The target was prefoldin subunit beta from a Thermococci archaeon, part of a chaperone that holds unfolded proteins.

Target sequence: MTEELPPRLRNMVSQLQQLQQQAQVIHTQRRQYEIQLAETERALEELNKVKNDAEVRAYKMIGNVLVTKGVNEIINELEDRKESLETRIKTLSNQESRIMKKIQDLQEKIRTEIGGVGAG

Starting binder, a 68-residue minibinder: SPFFPLAVFVIPPDPDESTLRRIYRRLMRVLRRHSSEREAERLARAIIRVIRRARREGHVVVILIDLP

Structure prediction before any mutation:
């Protein structure tokens, strides 16, 4: 089954498909960062409960090895990670909004083009 | 590839054996996403040994797993 659309309309549909793919990639990336942010926040909540306890011994797994680290050092790393994730999520949210607007605009152009073709 | 976010385990002092079994199961759920089943078992058992050593000294153990 070959395409029966005029070339201009075929190009618009192709552009729409490309934008939709871009939106899906950005959405997936944003969701992944949101999951990471929520877990980082839960980790910080737990660590803050014990940050002043001299009897705490903290370990970080790096690859397949456990190494000792200070609780406050870990908290600082997680706070930096939280800030970075928040920035990345905001950036991706803005990108997602811009692409969704382009998709909406192109969908309207396609609808207008189909309506114009049929009027003749 | 996206990273799985952190898994943090805060183990109170003097965990009994049922608590250690629960911790082991939670460790396996996290670690098998990162490693083969055999490697996850090896790592989980190593972490349990650290917890048991800390138990003798009355320490609270914090384990941070930061999966790439």
């Amino acid at each position: 089954m070959t395409e029966e659309l005029p070339p201009r309309l075929r190009n618009m549909v192709s552009q729409l498909q490309q934008l939709q793919q871009q939106a899906q990639v950005i959405h997936t990336q944003r969701r992944q960062y949101e999951i990471q942010l929520a877990e980082t926040e839960r980790a910080l909540e737990e660590l803050n409960k014990v940050k002043n306890d001299a009897e705490v011994r903290a370990y970080k797994m790096i690859g397949n090895v456990l190494v000792t680290k200070g609780v406050n050092e870990i908290i600082n790393e997680l706070e930096d990670r939280k800030e970075s994730l928040e920035t990345r999520i905001k950036t991706l949210s803005n990108q997602e909004s811009r692409i969704m607007k382009k998709i909406q605009d192109l969908q309207e152009k396609i609808r207008t083009e189909i309506g114009g073709v049929g009027a003749g | 590839s996206p990273f799985f976010p952190l898994a943090v385990f805060v183990i109170p002092p003097d965990p009994d054996e049922s608590t250690l079994r629960r911790i082991y199961r939670r460790l396996m759920r996290v670690l098998r996403r990162h490693s083969s089943e055999r490697e996850a078992e090896r790592l989980a058992r190593a972490i349990i040994r650290v917890i048991r050593r800390a138990r003798r000294e009355g320490h609270v153990v914090v384990i941070l797993i930061d999966l790439p």

The site combined a target strand, running from V56 to I62, with neighboring helical surfaces bearing E39, A43, E46 and R81. The starting binder paired its second strand with that strand, laid its first strand against the helices, and reached target Y59, M61 and L66 with helices of its own. All structures and binding effects here were computed, and none was tested by experiment.

## Candidate 1: A46E

Binder A46, in the second helix, had no steady target contact. A46E was predicted to be neutral for binding relative to the starting design. The glutamate only grazed target L66, probably too little to matter, and the change was dropped.

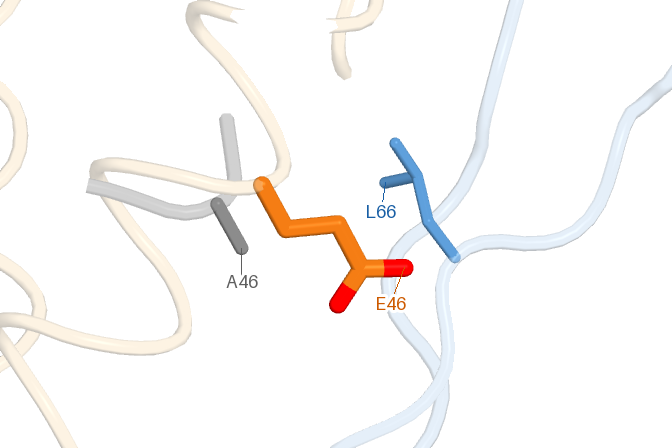
A46E near target L66, with the old side chain gray, the new one orange and target residues blue. Throughout, dashed lines are the polar contacts of just the one model drawn; some don't hold up in repeat predictions, and the text doesn't count them.

## Candidate 2: V10L

Binder V10, in the first strand, lightly touched target E46 and V50. With V10L, the modeled association was on par with the starting design. Leucine packed against target E46, but binder L31 lost contact with target M61, possibly offsetting the gain. Valine stayed.

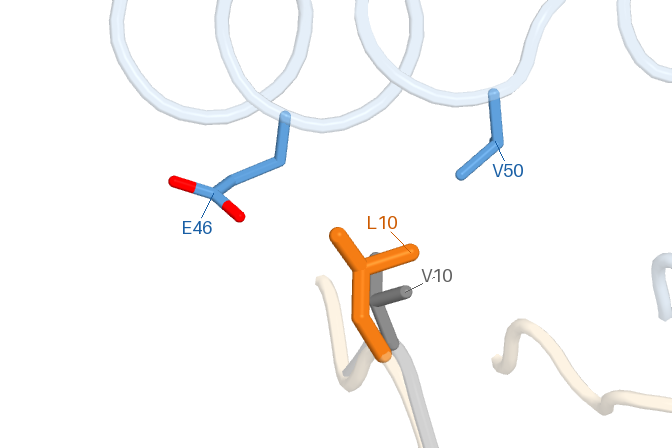
V10L with target E46 and V50.

## Candidate 3: V50I

Binder V50, in the second helix, rested against target Y59. Introducing V50I improved predicted binding, making this the working design. Isoleucine kept that contact, and binder H59 gained a hydrogen bond to target E55. The extra methylene group may have fitted the aromatic ring more snugly.

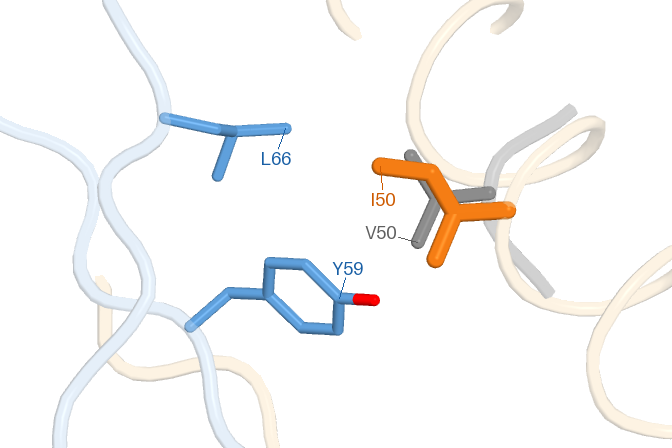
V50I with target Y59 and L66.

## Candidate 4: L6I+E39T

Binder L6, in the first strand, lay against target T40, L78 and R81, while binder E39, in the second helix, hydrogen-bonded to target N64. For predicted binding, L6I+E39T was neutral. Isoleucine lost target L78, threonine barely reached N64, and binder D66 lost its salt bridge to target R81. These contacts appeared dispensable, but neither change was kept.

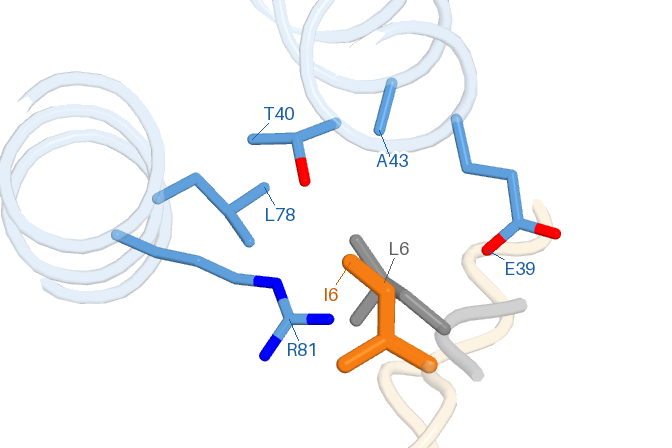
L6I with target E39, T40, A43, L78 and R81.

## Candidate 5: H59R+V61D

Binder H59, in the loop before the second strand, hydrogen-bonded to target E55 and R57. Binder V61, within that strand, packed against target Y59. H59R+V61D was predicted to be strongly detrimental relative to the working design, and was discarded.

Arginine formed a salt bridge with target E55 but sat near the positive R57, and aspartate scarcely touched Y59. Binder I47 and I63 lost their packing, and binder V60 lost its backbone bond to E55. Aspartate favors strands poorly and is costly to bury, making it a plausible cause, though this pair alone could not establish that.

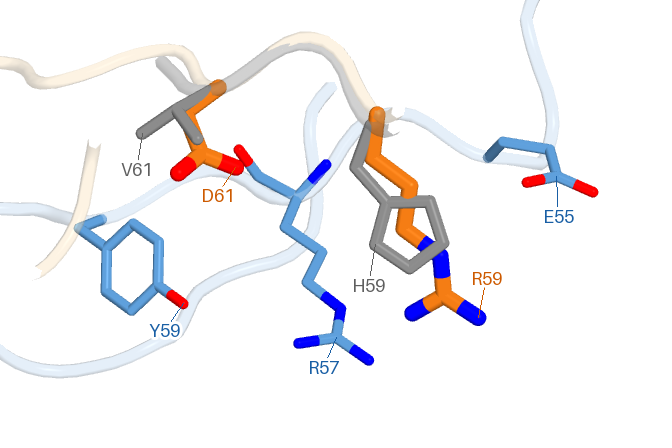
H59R+V61D with target E55, R57 and Y59.

## Candidate 6: F4I+P5G+L6I+L43Y

Binder F4 made a backbone hydrogen bond to target R81, P5 brushed target E39 and R81, and L6 touched target T40, L78 and R81. Binder L43, in the second helix, met target M61 and N64. With F4I+P5G+L6I+L43Y, the modeled association was disfavored relative to the working design, so none was kept.

Tyrosine retained the leucine's partners, but position 4 disengaged and position 6 held only L78. Glycine may have loosened the first strand, although no single change could be blamed.

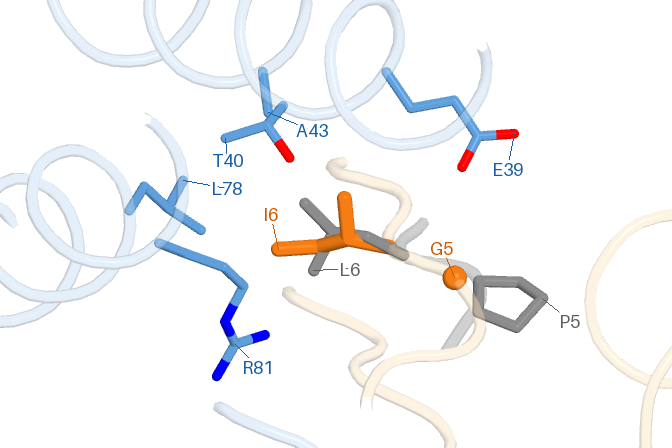
L6I and P5G with target E39, T40, A43, L78 and R81.

## Candidate 7: F3Q

In the working design, binder F3 in the N-terminal loop packed against target R81, S84 and L85 and made a backbone hydrogen bond to target Q36. Introducing F3Q left predicted binding essentially unchanged. Glutamine made no steady contact, while binder F4 settled against Q36, suggesting an adaptable tail. The change was not retained.

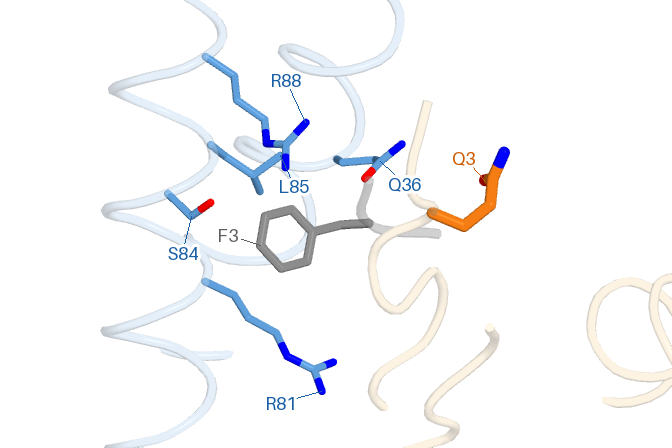
F3Q with target Q36, R81, S84, L85 and R88.

## Candidate 8: P2Y+F3E

Binder P2 barely reached target R88, beside the contacts of F3 just described. For modeled binding, P2Y+F3E was neutral. Neither new residue engaged the target steadily, again implying that the tail contributed little. The working design stood.

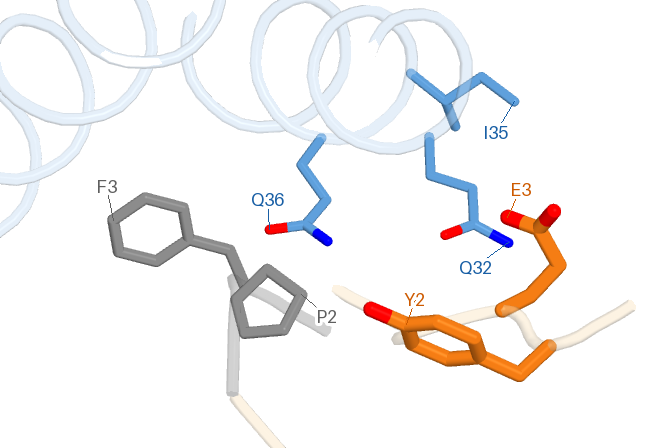
F3E and P2Y near target Q32, I35 and Q36, with the old binder laid onto the new pose.

## Candidate 9: V8E

Binder V8, in the first strand, sat against target A43. V8E was predicted to be detrimental relative to the working design, and valine stayed. Glutamate kept the contact and added a salt bridge to target R42. That pairing perhaps could not repay the cost of placing a charge against a nonpolar spot near the acidic target E46.

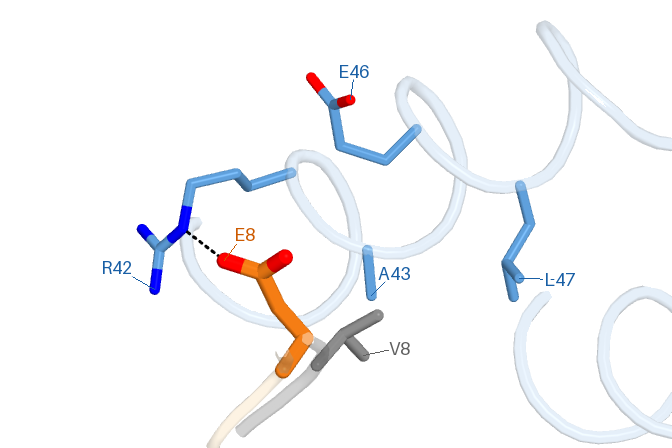
V8E with target R42, A43, E46 and L47.

## Candidate 10: H59R

Binder H59 both packed against and hydrogen-bonded to target E55 and R57. With H59R alone, the modeled association was favored over the working design, and the change was carried forward.

Arginine lay against both residues, and binder E57 gained a salt bridge to target R57. That may have outweighed the nearby like charges and the lost backbone bond between binder V60 and target E55. The result also pointed to V61D as the likely liability in candidate 5.

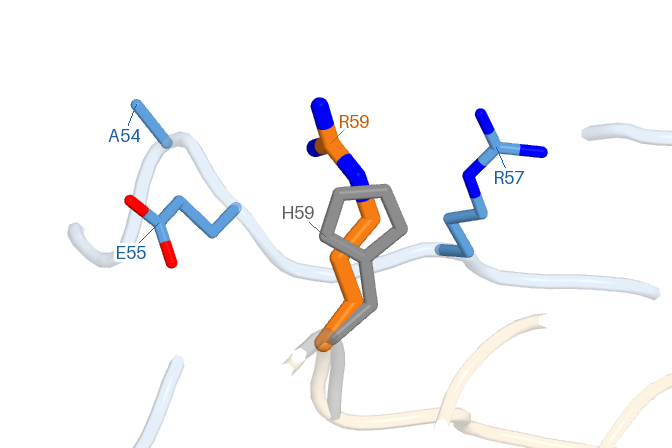
H59R with target A54, E55 and R57.

## Candidate 11: L64V

Binder L64, in the second strand, made backbone hydrogen bonds with target Y59 and M61 and packed against target K60. Introducing L64V had no clear effect on predicted binding. Valine preserved these contacts and added target I74, suggesting that either aliphatic side chain supported the pairing. Leucine stayed in the working design.

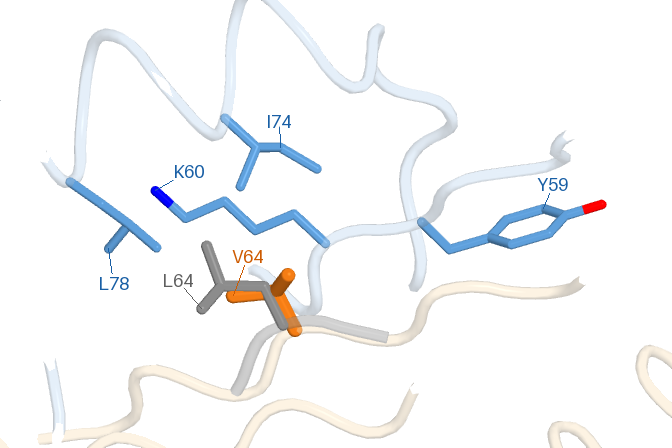
L64V with target Y59, K60, I74 and L78.

## Candidate 12: F4Y

Binder F4 hydrogen-bonded through its backbone to target R81. For predicted binding, F4Y was neutral and was set aside. Tyrosine only skimmed target Q36 and R81, so its hydroxyl apparently found no useful partner.

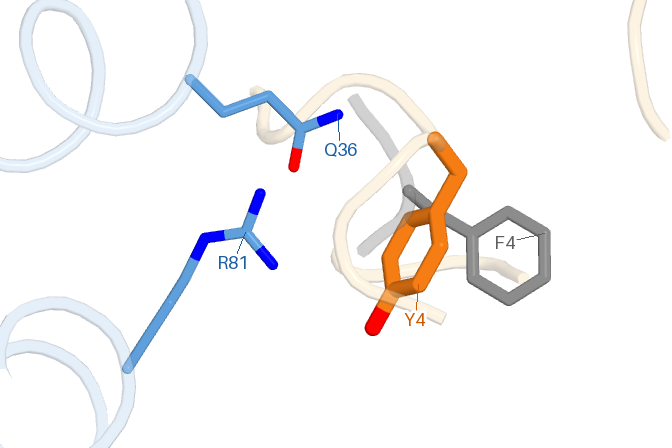
F4Y with target Q36 and R81.

## Candidate 13: S35F+L64V

Binder S35, in the loop between the helices, had no steady target contact, while L64 paired with target Y59 and M61. S35F+L64V was predicted to be beneficial, and both changes entered the working design.

Phenylalanine packed against target M61 and N64, and valine again reached target I74. Binder S1 also gained a hydrogen bond to target Q36, and binder L67 met target G63. Because L64V alone had been neutral, the gain probably came from the new ring covering the methionine.

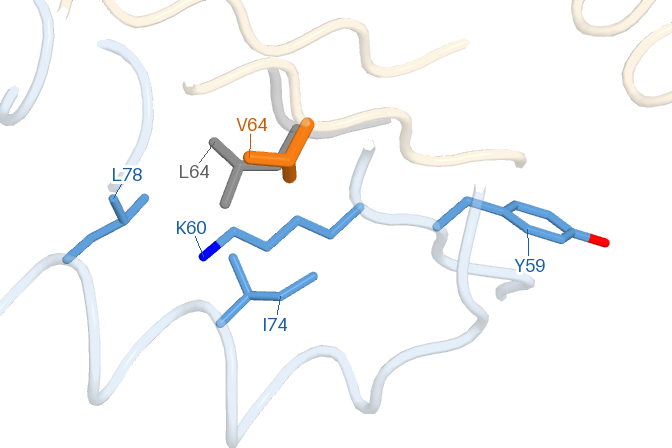
L64V with target Y59, K60, I74 and L78.

## Candidate 14: I47F

Binder I47, in the second helix, packed against target L66. With I47F, the modeled association was disfavored relative to the working design, and isoleucine stayed. The ring reached target M61 as well as L66, but binder I63 lost target Y59 and binder S1 lost target Q36. Extra bulk here may have crowded an already filled interface.

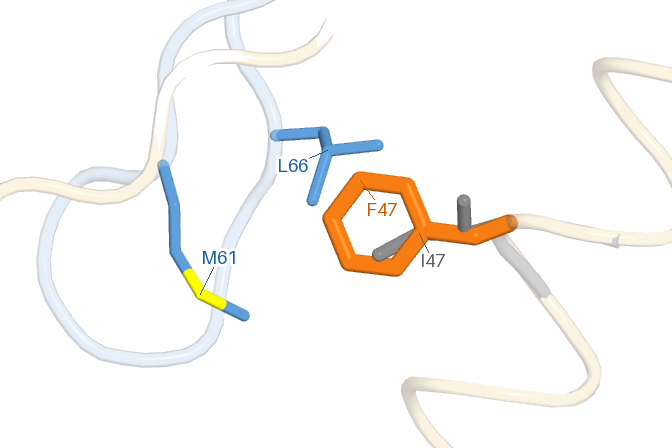
I47F with target M61 and L66.

## Candidate 15: P5R+L6V+V10N+V60R

Binder P5 brushed target E39 and R81, L6 bonded through its backbone to target E39 and touched T40 and L78, and V10 lay against target E46. Binder V60 packed against target V56 and paired with R57. Introducing P5R+L6V+V10N+V60R improved predicted binding, and all were carried forward.

Binder R5 formed a salt bridge with target E39, V6 packed against target E39 and A43, and N10 hydrogen-bonded to target E46. Binder R60 kept the valine's contacts, while the tail let go of target Q36 and R88. A better match to the acidic helix face was a likely reason, though no change was tested separately.

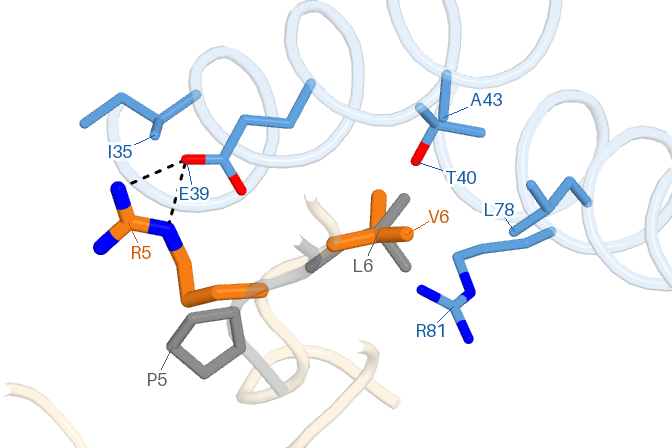
L6V and P5R with target I35, E39, T40, A43, L78 and R81.

## Candidate 16: F3R

Binder F3 now barely touched target Q36. For predicted binding, F3R was detrimental and was dropped. Arginine likewise only grazed Q36, but binder R5 lost its salt bridge to target E39, and the backbone bond to E39 moved from binder V6 to R5. Since glutamine and glutamate had been tolerated here earlier, the cost may have come from disturbing the newly arranged first strand.

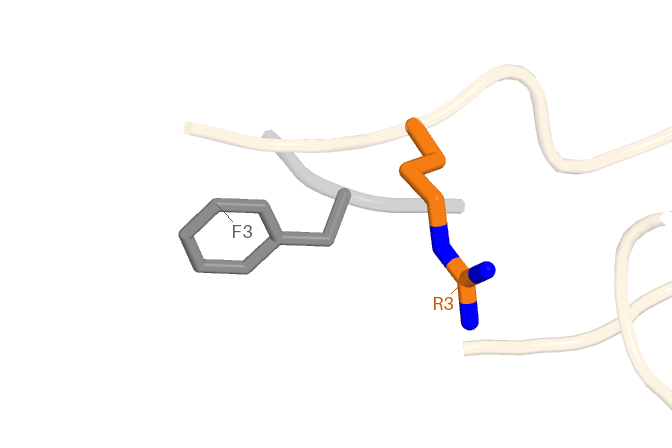
F3R, with the old binder laid onto the new pose and no target residue close enough to draw.

## What this target wants

The best design was candidate 15, carrying P5R+L6V+V10N+S35F+V50I+H59R+V60R+L64V. It was predicted to bind far better than the start, with a confidently modeled interface.

Final sequence: SPFFRVAVFNIPPDPDESTLRRIYRRLMRVLRRHFSEREAERLARAIIRIIRRARREGRRVVIVIDLP

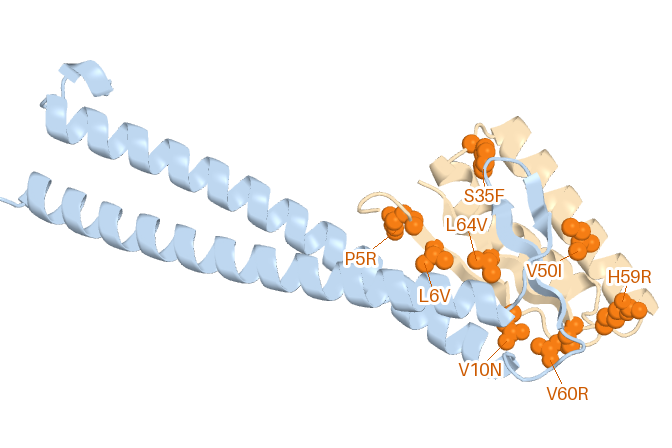
The final complex, with the target pale blue, the binder pale orange and side chains that differ from the start as orange spheres.

The predictions favored backbone pairing of binder positions 60, 62 and 64 with target R57, Y59 and M61, surrounded by nonpolar packing. Binder I50, V61 and I63 covered target Y59, binder I47 met target L66, and binder L31, L43 and I65 surrounded target M61, where an aromatic residue at binder position 35 appeared to help. Either leucine or valine served at binder position 64.

Along the target helix, the models favored small nonpolar residues at binder positions 6 and 8 over A43, flanked by a positive side chain at 5 for E39 and a hydrogen-bond donor at 10 for E46, though the choices at 5, 6 and 10 succeeded only as part of a group. Arginine was preferred to histidine at binder position 59.

The predictions argued against acidic residues at binder position 8 and probably 61, a bulky ring at 47, and arginine at 3 alongside R5. Other changes confined to the tail gained nothing, and an added contact was no guarantee of better predicted binding.